A binder for this site on the PII-like signaling protein from Acidaminococcaceae had to solve a problem of mixed chemistry. The surface was largely helical, with small nonpolar side chains set among lysines and glutamates, so the greasy patches had to be covered without stranding charges away from water.

Target sequence: MKFVKLYELKIFTAEDVLCGDEPFYKAVFKEARRLGLGGGTMIRADAGYGRQIRGNDGRAVPVFFSGSYNLPLIIEIVDTKEKLATLYPFLEKNGEKHFMAVIVPLTALHTKYVEENGAKLDRPPLPLMDEPDC

Starting nanobody, numbered sequentially rather than by an antibody scheme: QVQLVESGGGSVQPGESLRLSCQASGRDVRLNIMAWYRQAPGKQRELVARILRSGEALYGDSAWGRFTISRDNTRNTVYLQMTSLNVEDTAVYYCNGMELDDEYPLLYTQYWGRGTQVTVSS

The predicted pose of the binder on its target:
Amino acid sequence: MKFVKLYELKIFTAEDVLCGDEPFYKAVFKEARRLGLGGGTMIRADAGYGRQIRGNDGRAVPVFFSGSYNLPLIIEIVDTKEKLATLYPFLEKNGEKHFMAVIVPLTALHTKYVEENGAKLDRPPLPLMDEPDC
Amino acid sequence: QVQLVESGGGSVQPGESLRLSCQASGRDVRLNIMAWYRQAPGKQRELVARILRSGEALYGDSAWGRFTISRDNTRNTVYLQMTSLNVEDTAVYYCNGMELDDEYPLLYTQYWGRGTQVTVSS
Repeated sequence: MKFVKLYELKIFTAEDVLCGDEPFYKAVFKEARRLGLGGGTMIRADAGYGRQIRGNDGRAVPVFFSGSYNLPLIIEIVDTKEKLATLYPFLEKNGEKHFMAVIVPLTALHTKYVEENGAKLDRPPLPLMDEPDC
Repeated sequence: QVQLVESGGGSVQPGESLRLSCQASGRDVRLNIMAWYRQAPGKQRELVARILRSGEALYGDSAWGRFTISRDNTRNTVYLQMTSLNVEDTAVYYCNGMELDDEYPLLYTQYWGRGTQVTVSS
């Protein structure tokens, strides 16, 4: 069984954090894909608290009164230390936005998924979406 | 304390080739990521290519298929081989380096070179 050292970038944010007219998490994914990062997942939580959650008392607000239901989001991207770092200037550029980013070292099982996402590639860039507006 | 110095820029005709070099110097230089950016007059700076210490490269749309990035980790040098140049490649080309902290992976420092002019004209 073969393992590799990878890192998890975790970004704690919220639904109401925006980049232009779209949610910040979409901007993060756009940039991560443009930079060739292997993949990402967004998790929407039922509740949470923190500065990125700006409800009346840190609780989710019912949607049908204001559309201001602001759930916590966690974005997770797992890759090599160096590939994740290509995203750091984008995160720093957006440092005024309400999010917290942490990095966690991992031991990952070397599967076909990991090999294909971490493999040396000389193929053309995929047709990428435009850069994030932020 | 790290300095990046580009070289190899100049004027060429459409269809010709150029090779850019960038030497990193300084005490205990170790750049995890090196890249080439360019900025044409009136346009925003754009990524041309970047390369990890492993040799893994990524190319911007404007460079893919025509340009090749490579690096020599022992000399702390990055290269950009540009072929099939056209007038739209006229720009100042900037070397960029990123140094990551060994203990705190979110800590990083970026370094920029002064740039080298590439002019493609008939």

All structures and binding changes here were computed from predicted interfaces, not measured. Each mutant was built on the reference, meaning the best nanobody so far, and compared with it.

## N32I+L58I+Q110R

Introduced into the starting design, N32I+L58I+Q110R produced a large predicted loss in binding. Leu58 in CDR2 had rested on target Leu35, while binder Asn32 and Gln110 only grazed target Glu82 and Pro89, respectively. The mutant could not be placed reliably, leaving the cause open.

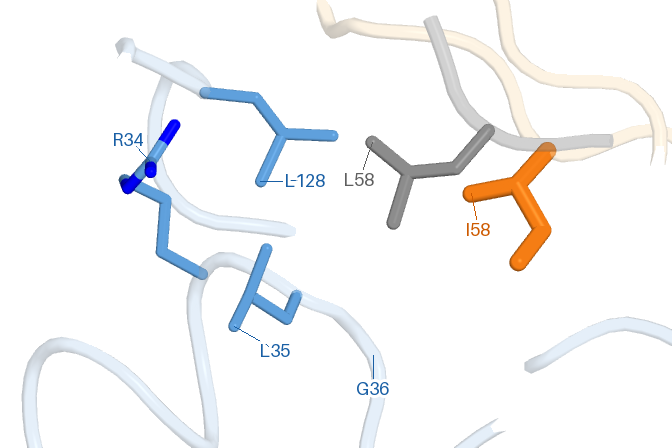
L58I is shown near target Arg34, Leu35 and Gly36, with the old side chain gray, the new one orange and the target blue. Here and below, any dashes link polar atoms that lie close in one sampled model; the text goes by what most predictions agree on, which may be fewer bonds.

## L58I+D101W

For L58I+D101W, predicted binding strength shrank sharply. Besides reshaping the contact with target Leu35, this put a bulky indole in CDR3 where aspartate had brushed target Lys81. No dependable pose emerged to show which change mattered.

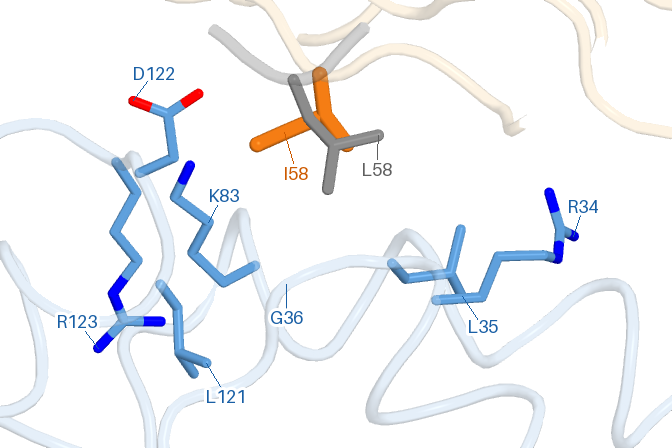
L58I is shown with target Leu35, Gly36 and Lys83.

## E56D+L58I+P105F

By prediction, E56D+L58I+P105F may well have bound less tightly than the reference. Binder Glu56 had formed a salt bridge with target Lys83, and binder Pro105 had lain against target Lys81 and Ile103. A shorter acid or a less constrained loop could have cost those contacts, but the new arrangement was uncertain.

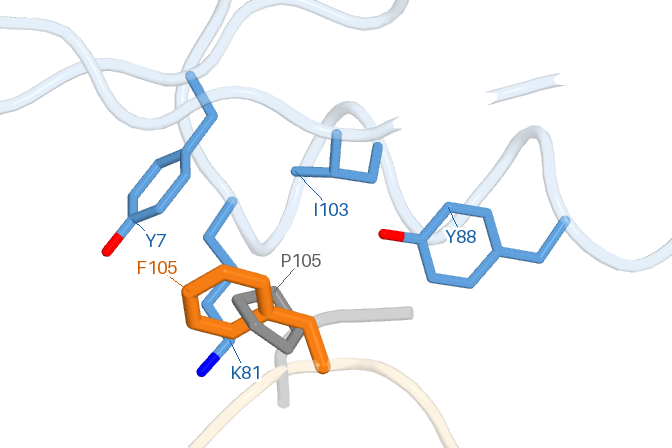
P105F is shown among target Tyr7, Lys81, Tyr88 and Ile103.

## L58I+Y59F

L58I+Y59F brought a loss in computed binding. Both changes were conservative: a branch moved beside target Leu35, and a hydroxyl left a ring that skimmed target Pro125. The old contacts did not explain the loss, and new ones could not be assigned.

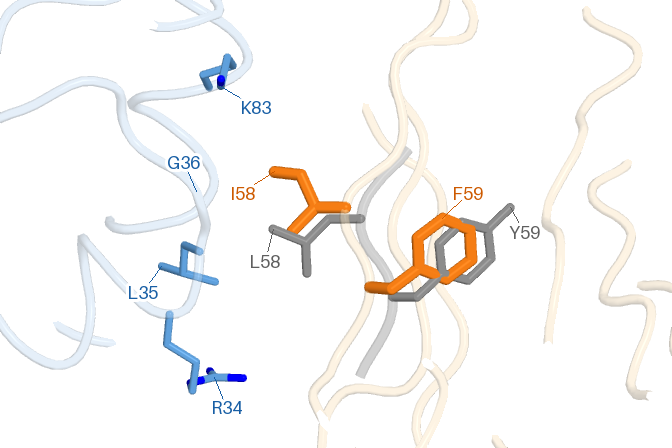
L58I+Y59F is shown with target Arg34, Leu35, Gly36 and Lys83.

## L58A+L100R

With L58A+L100R, modelled binding fell steeply. Leu100 in CDR3 had nestled among target Lys81, Glu82 and Ala85. No trustworthy pose resulted, but arginine plausibly fitted that niche poorly, while alanine offered target Leu35 less surface.

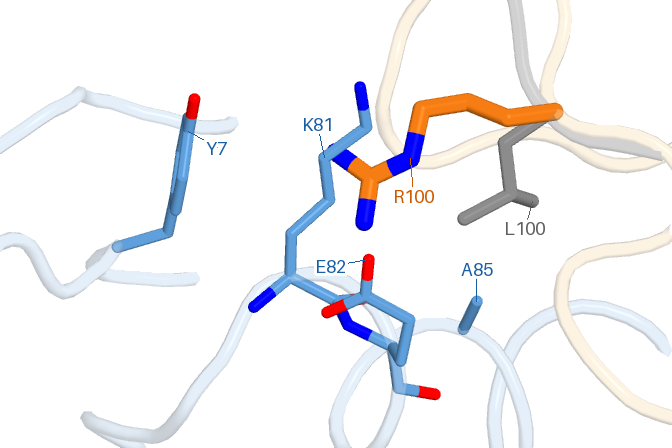
L100R is overlaid on the reference pose beside target Lys81, Glu82 and Ala85.

## R50K+Y59R+P105T

R50K+Y59R+P105T was expected to bind less tightly than the reference. Binder Arg50 had hydrogen-bonded to the backbone of target Leu35 and leaned on target Thr86. The mutant shortened that donor, added charge near target Pro125 and removed the CDR3 proline. Its placement was unresolved, and these effects could not be separated.

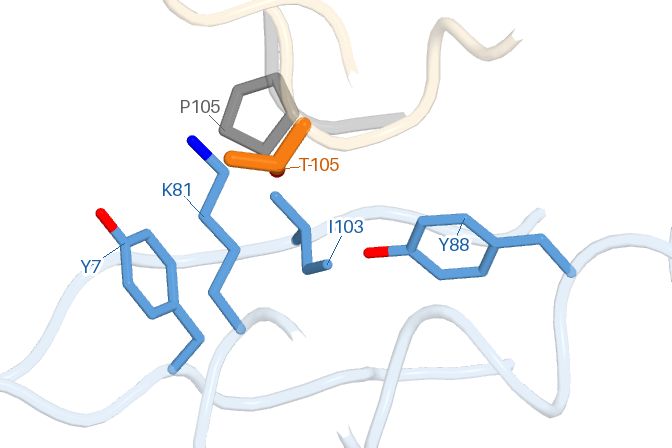
P105T is shown among target Tyr7, Lys81, Tyr88 and Ile103.

## A57L+Y59S

Introduced into the reference, A57L+Y59S lowered predicted binding. These CDR2 positions had made only glancing contact with target Leu121 and Pro125. With no credible new pose, contacts offered little explanation.

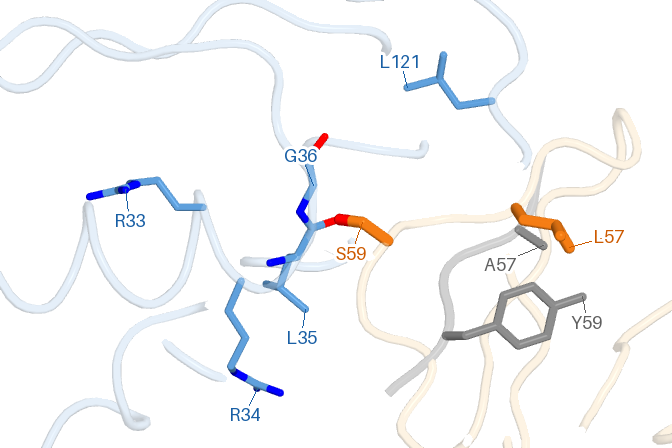
A57L+Y59S is overlaid on the reference pose near target Arg34, Leu35 and Leu121.

## R50K+L58I

For R50K+L58I, predicted binding persisted at about the same strength. Binder Lys50 lost the hydrogen bond to the backbone of target Leu35, and binder Tyr108 slipped off target Pro89. However, binder Ile58 kept target Leu35 and, along with binder Ile33, reached target Thr86. The added packing may have offset the losses. L58I was thus tolerable in this pairing, but neither mutation was kept.

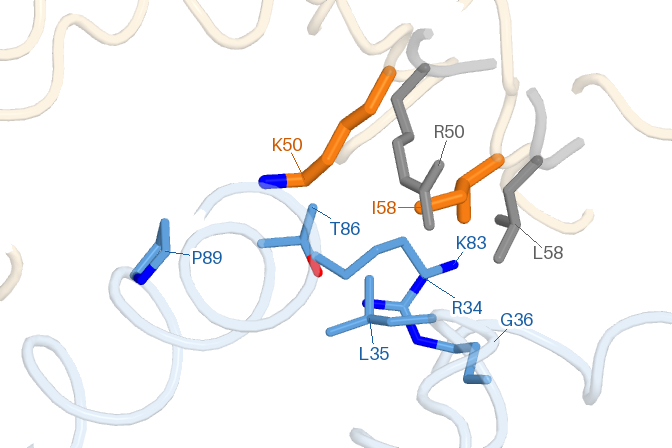
R50K+L58I is shown with target Leu35, Thr86 and Pro89.

## L52F+L100F

L52F+L100F was predicted to bind far less tightly. Binder Leu52 had lain against target Glu82 and Lys83, beside the niche held by binder Leu100. Rigid rings may have been awkward against this helix, though no reliable structure confirmed crowding.

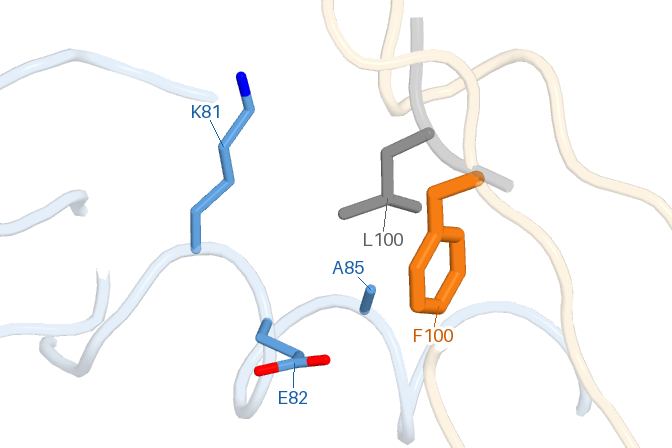
L100F is shown against target Lys81, Glu82 and Ala85.

## L52Y+L106V

L52Y+L106V produced a loss in modelled binding. Leu106 in CDR3 had covered a nonpolar patch of target Tyr88, Val102 and Ile103. The new contacts were uncertain: valine may have fallen short of that patch, or tyrosine may have crowded target Glu82 and Lys83.

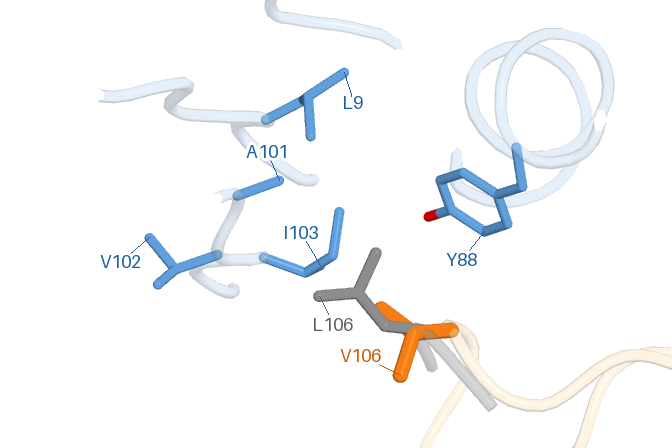
L106V is shown with target Tyr88, Ala101, Val102 and Ile103.

## N32A+L106F+Y108E

For N32A+L106F+Y108E, computed binding shrank greatly. Binder Tyr108 had lain on target Tyr88 and Pro89 and hydrogen-bonded to target Glu92. Glutamate there might have repelled that acid, and phenylalanine might have fitted the neighboring patch poorly. Without a settled pose, both remained inferences.

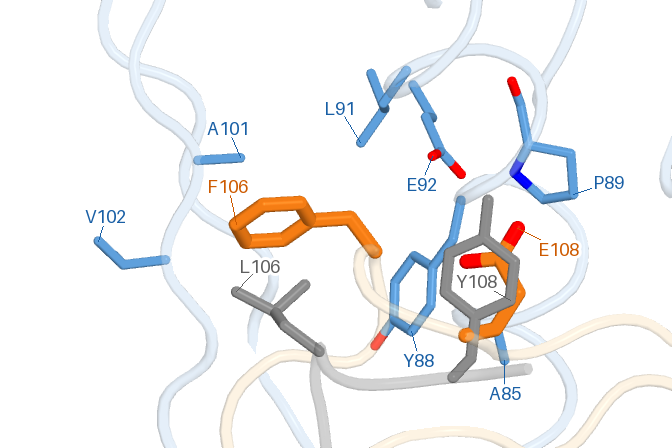
L106F+Y108E is overlaid on the reference pose near target Tyr88, Pro89 and Glu92.

## L100M+D102E

By prediction, L100M+D102E may well have bound much less tightly. A flexible chain replaced the branched leucine beside target Lys81, Glu82 and Ala85, and an acid at the edge of that lysine grew longer. No convincing pose was found, which suggested that preserving hydrophobicity and charge was not enough in this stretch of CDR3.

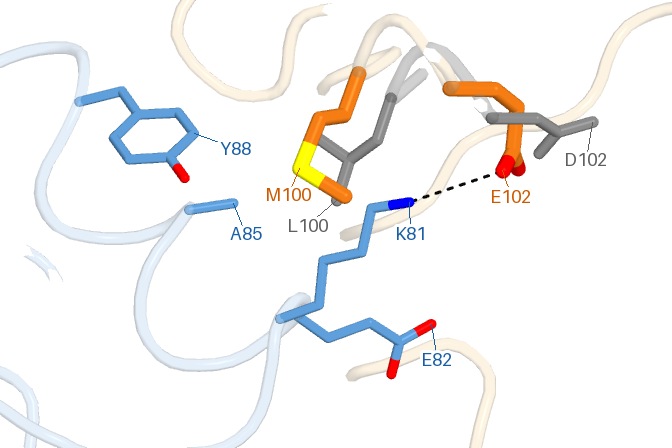
L100M+D102E is shown with target Lys81, Glu82, Ala85 and Tyr88.

## N32V+D102L

N32V+D102L caused a large drop in predicted binding. Binder Asn32 and Asp102 had only brushed target Glu82 and Lys81, respectively. The mutant's pose was unclear, but nonpolar replacements may have suited those charged neighbors poorly.

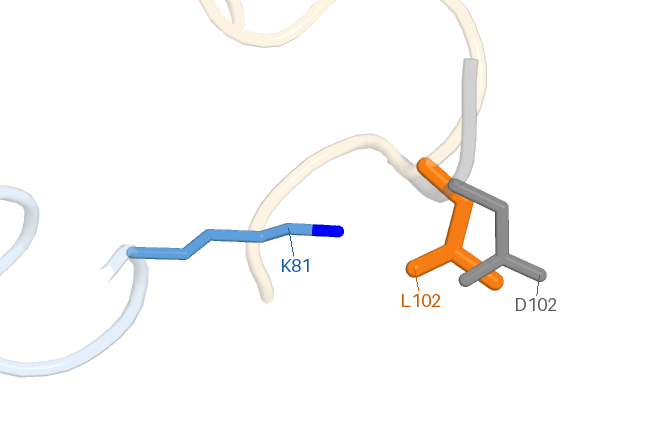
D102L is overlaid on the reference pose beside target Lys81.

## D101N+L106M

For D101N+L106M, predicted binding strength grew, and this mutant became the reference. Binder Met106 kept leucine's contacts with target Tyr88, Val102 and Ile103 and extended to target Ala101. Binder Asn101 still only grazed target Lys81, but neighboring Asp102 gained a salt bridge to it. Methionine's reach and the removal of a competing negative charge could each have helped, but neither was tested alone.

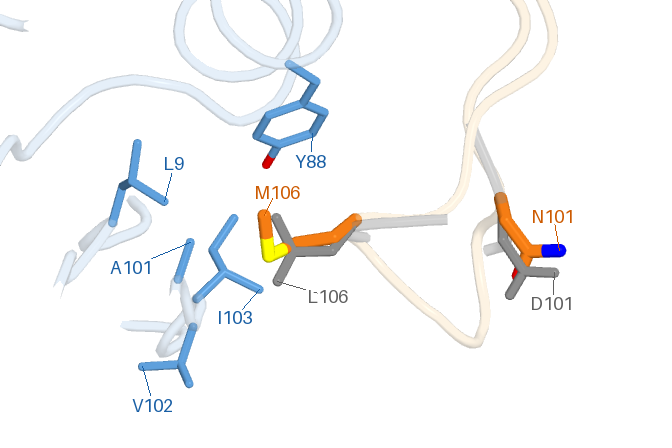
D101N+L106M is shown with target Tyr88, Ala101, Val102 and Ile103.

## A57H+L58D+P105L

A57H+L58D+P105L was expected to bind far less tightly than the new reference. There, binder Pro105 had rested on target Tyr7 and Ile103, and binder Leu58 on target Leu35. Putting a charge against that leucine or loosening CDR3 could have explained the loss, although the mutant had no dependable placement.

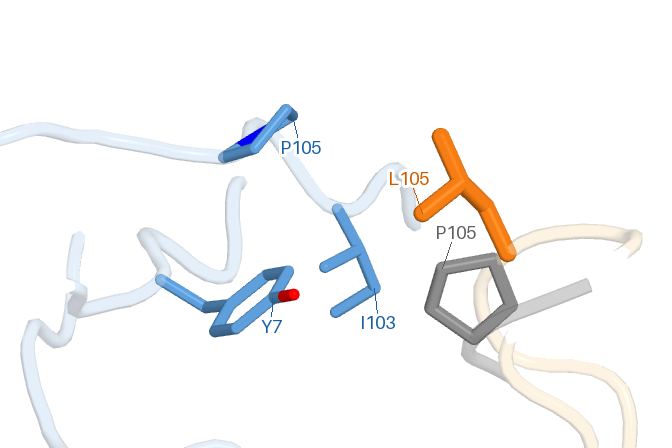
P105L is shown near Tyr7, Ile103 and Pro105 of the target.

## R50Y+M98I

Introduced into the reference, R50Y+M98I produced a predicted gain in binding and was carried forward. Binder Tyr50 preserved the hydrogen bond to the backbone of target Leu35 while adding packing against that residue and target Thr86. Binder Ile98 held target Pro89 but gave up Ala85.

Elsewhere, binder Ile33 picked up target Ala85 and Thr86, and binder Gln110 settled onto target Pro89. Broader packing from the pair of mutations apparently outweighed the loss of the salt bridge between binder Asp102 and target Lys81.

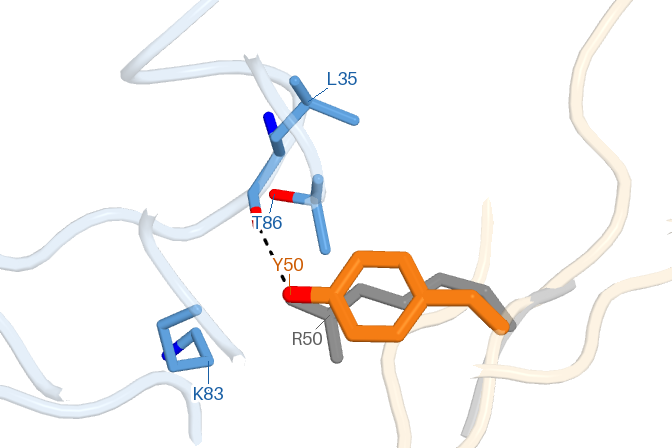
R50Y is shown with target Leu35, Lys83 and Thr86.

## L100D+P105Y

With L100D+P105Y, modelled binding weakened drastically. Aspartate removed the leucine covering target Ala85 and probably brought like charge near target Glu82, while tyrosine replaced the compact proline against target Tyr7 and Ile103. Either could have disrupted CDR3, whose new position was uncertain.

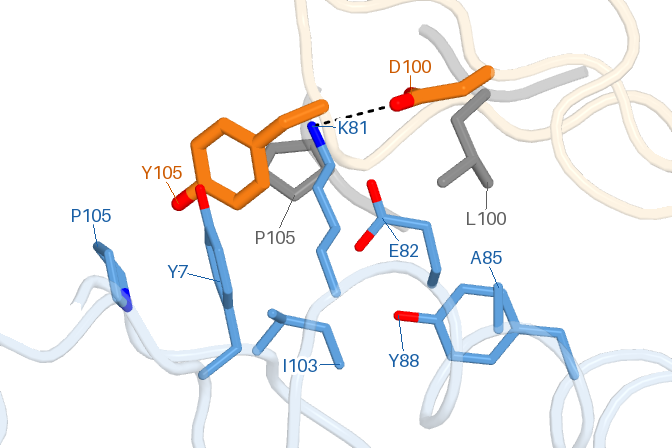
L100D+P105Y is shown with target Tyr7, Lys81, Glu82, Ala85 and Ile103.

## D28S+Y108G+Q110M

By prediction, D28S+Y108G+Q110M may well have bound more tightly, and it became the reference. Binder Gly108 surrendered tyrosine's contacts, including the hydrogen bond to target Glu92, but binder Met110 spread across target Tyr88, Pro89 and Glu92, where glutamine had reached only the proline. Binder position 28 made no lasting contact before or after.

The pose shifted: binder Ile33 gained target Glu82, framework Tyr37 gained target Pro89, and binder Ile98 gained target Ala85, while binder Met106 left target Val102. Removing the ring may have made room for methionine and let the nanobody resettle, though no mutation could be credited alone.

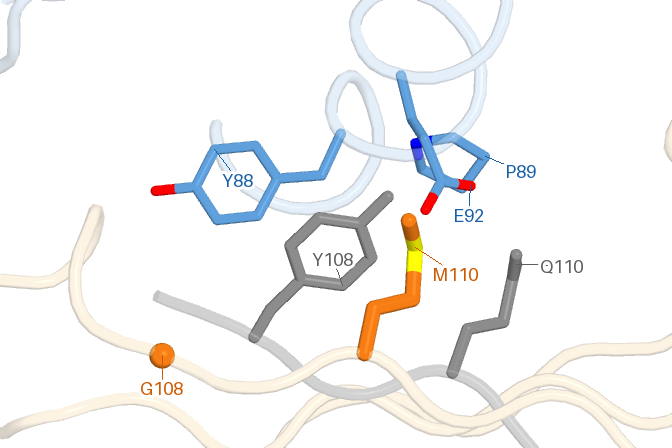
Y108G+Q110M is shown with target Tyr88, Pro89 and Glu92.

## What the predictions favored

The best design carried D28S+R50Y+M98I+D101N+L106M+Y108G+Q110M. Its predicted binding was far better than the start's, with moderate confidence in the modelled interface.

Final sequence: QVQLVESGGGSVQPGESLRLSCQASGRSVRLNIMAWYRQAPGKQRELVAYILRSGEALYGDSAWGRFTISRDNTRNTVYLQMTSLNVEDTAVYYCNGIELNDEYPMLGTMYWGRGTQVTVSS

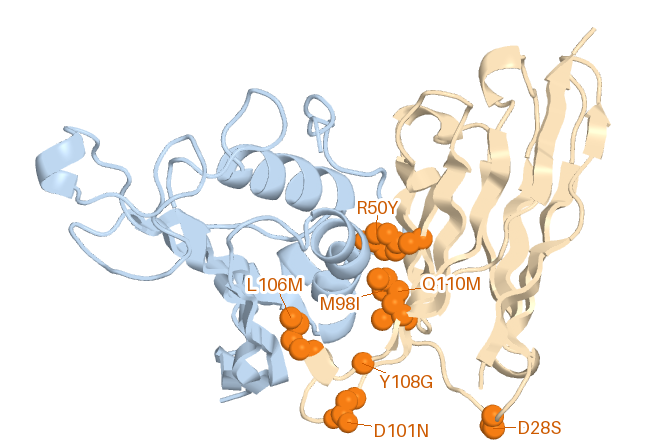
The final complex is shown with the target pale blue, the binder pale orange and the mutated side chains as orange spheres.

The predictions favored aliphatic cover along the target's helical surface from Lys81 to Glu92, supplied by binder Ile33, Leu52, Ile98, Leu100 and Met110, with glycine at position 108. Beside it, they favored binder Pro105 and a flexible Met106 against the target strands at Tyr7, Ala101 and Ile103. Target Leu35 was best served by binder Leu58 and by Tyr50, which both packed and hydrogen-bonded.

Polar partners completed the final interface. Binder Glu56 and Asp102 formed salt bridges with target Lys83 and Lys81, and framework Gln44 and Trp112 hydrogen-bonded to target Lys93 and Glu92, respectively.

The predictions disfavored every mutant that replaced binder Asn32, Tyr59, Leu100, Asp102 or Pro105, put an aromatic ring at 52 or 106, or put an acid at 58 or 108. Because mutations always came in combination, these were cautions rather than verdicts on single residues. Overall, the predictions favored extending nonpolar contact while keeping acids beside target Lys81 and Lys83.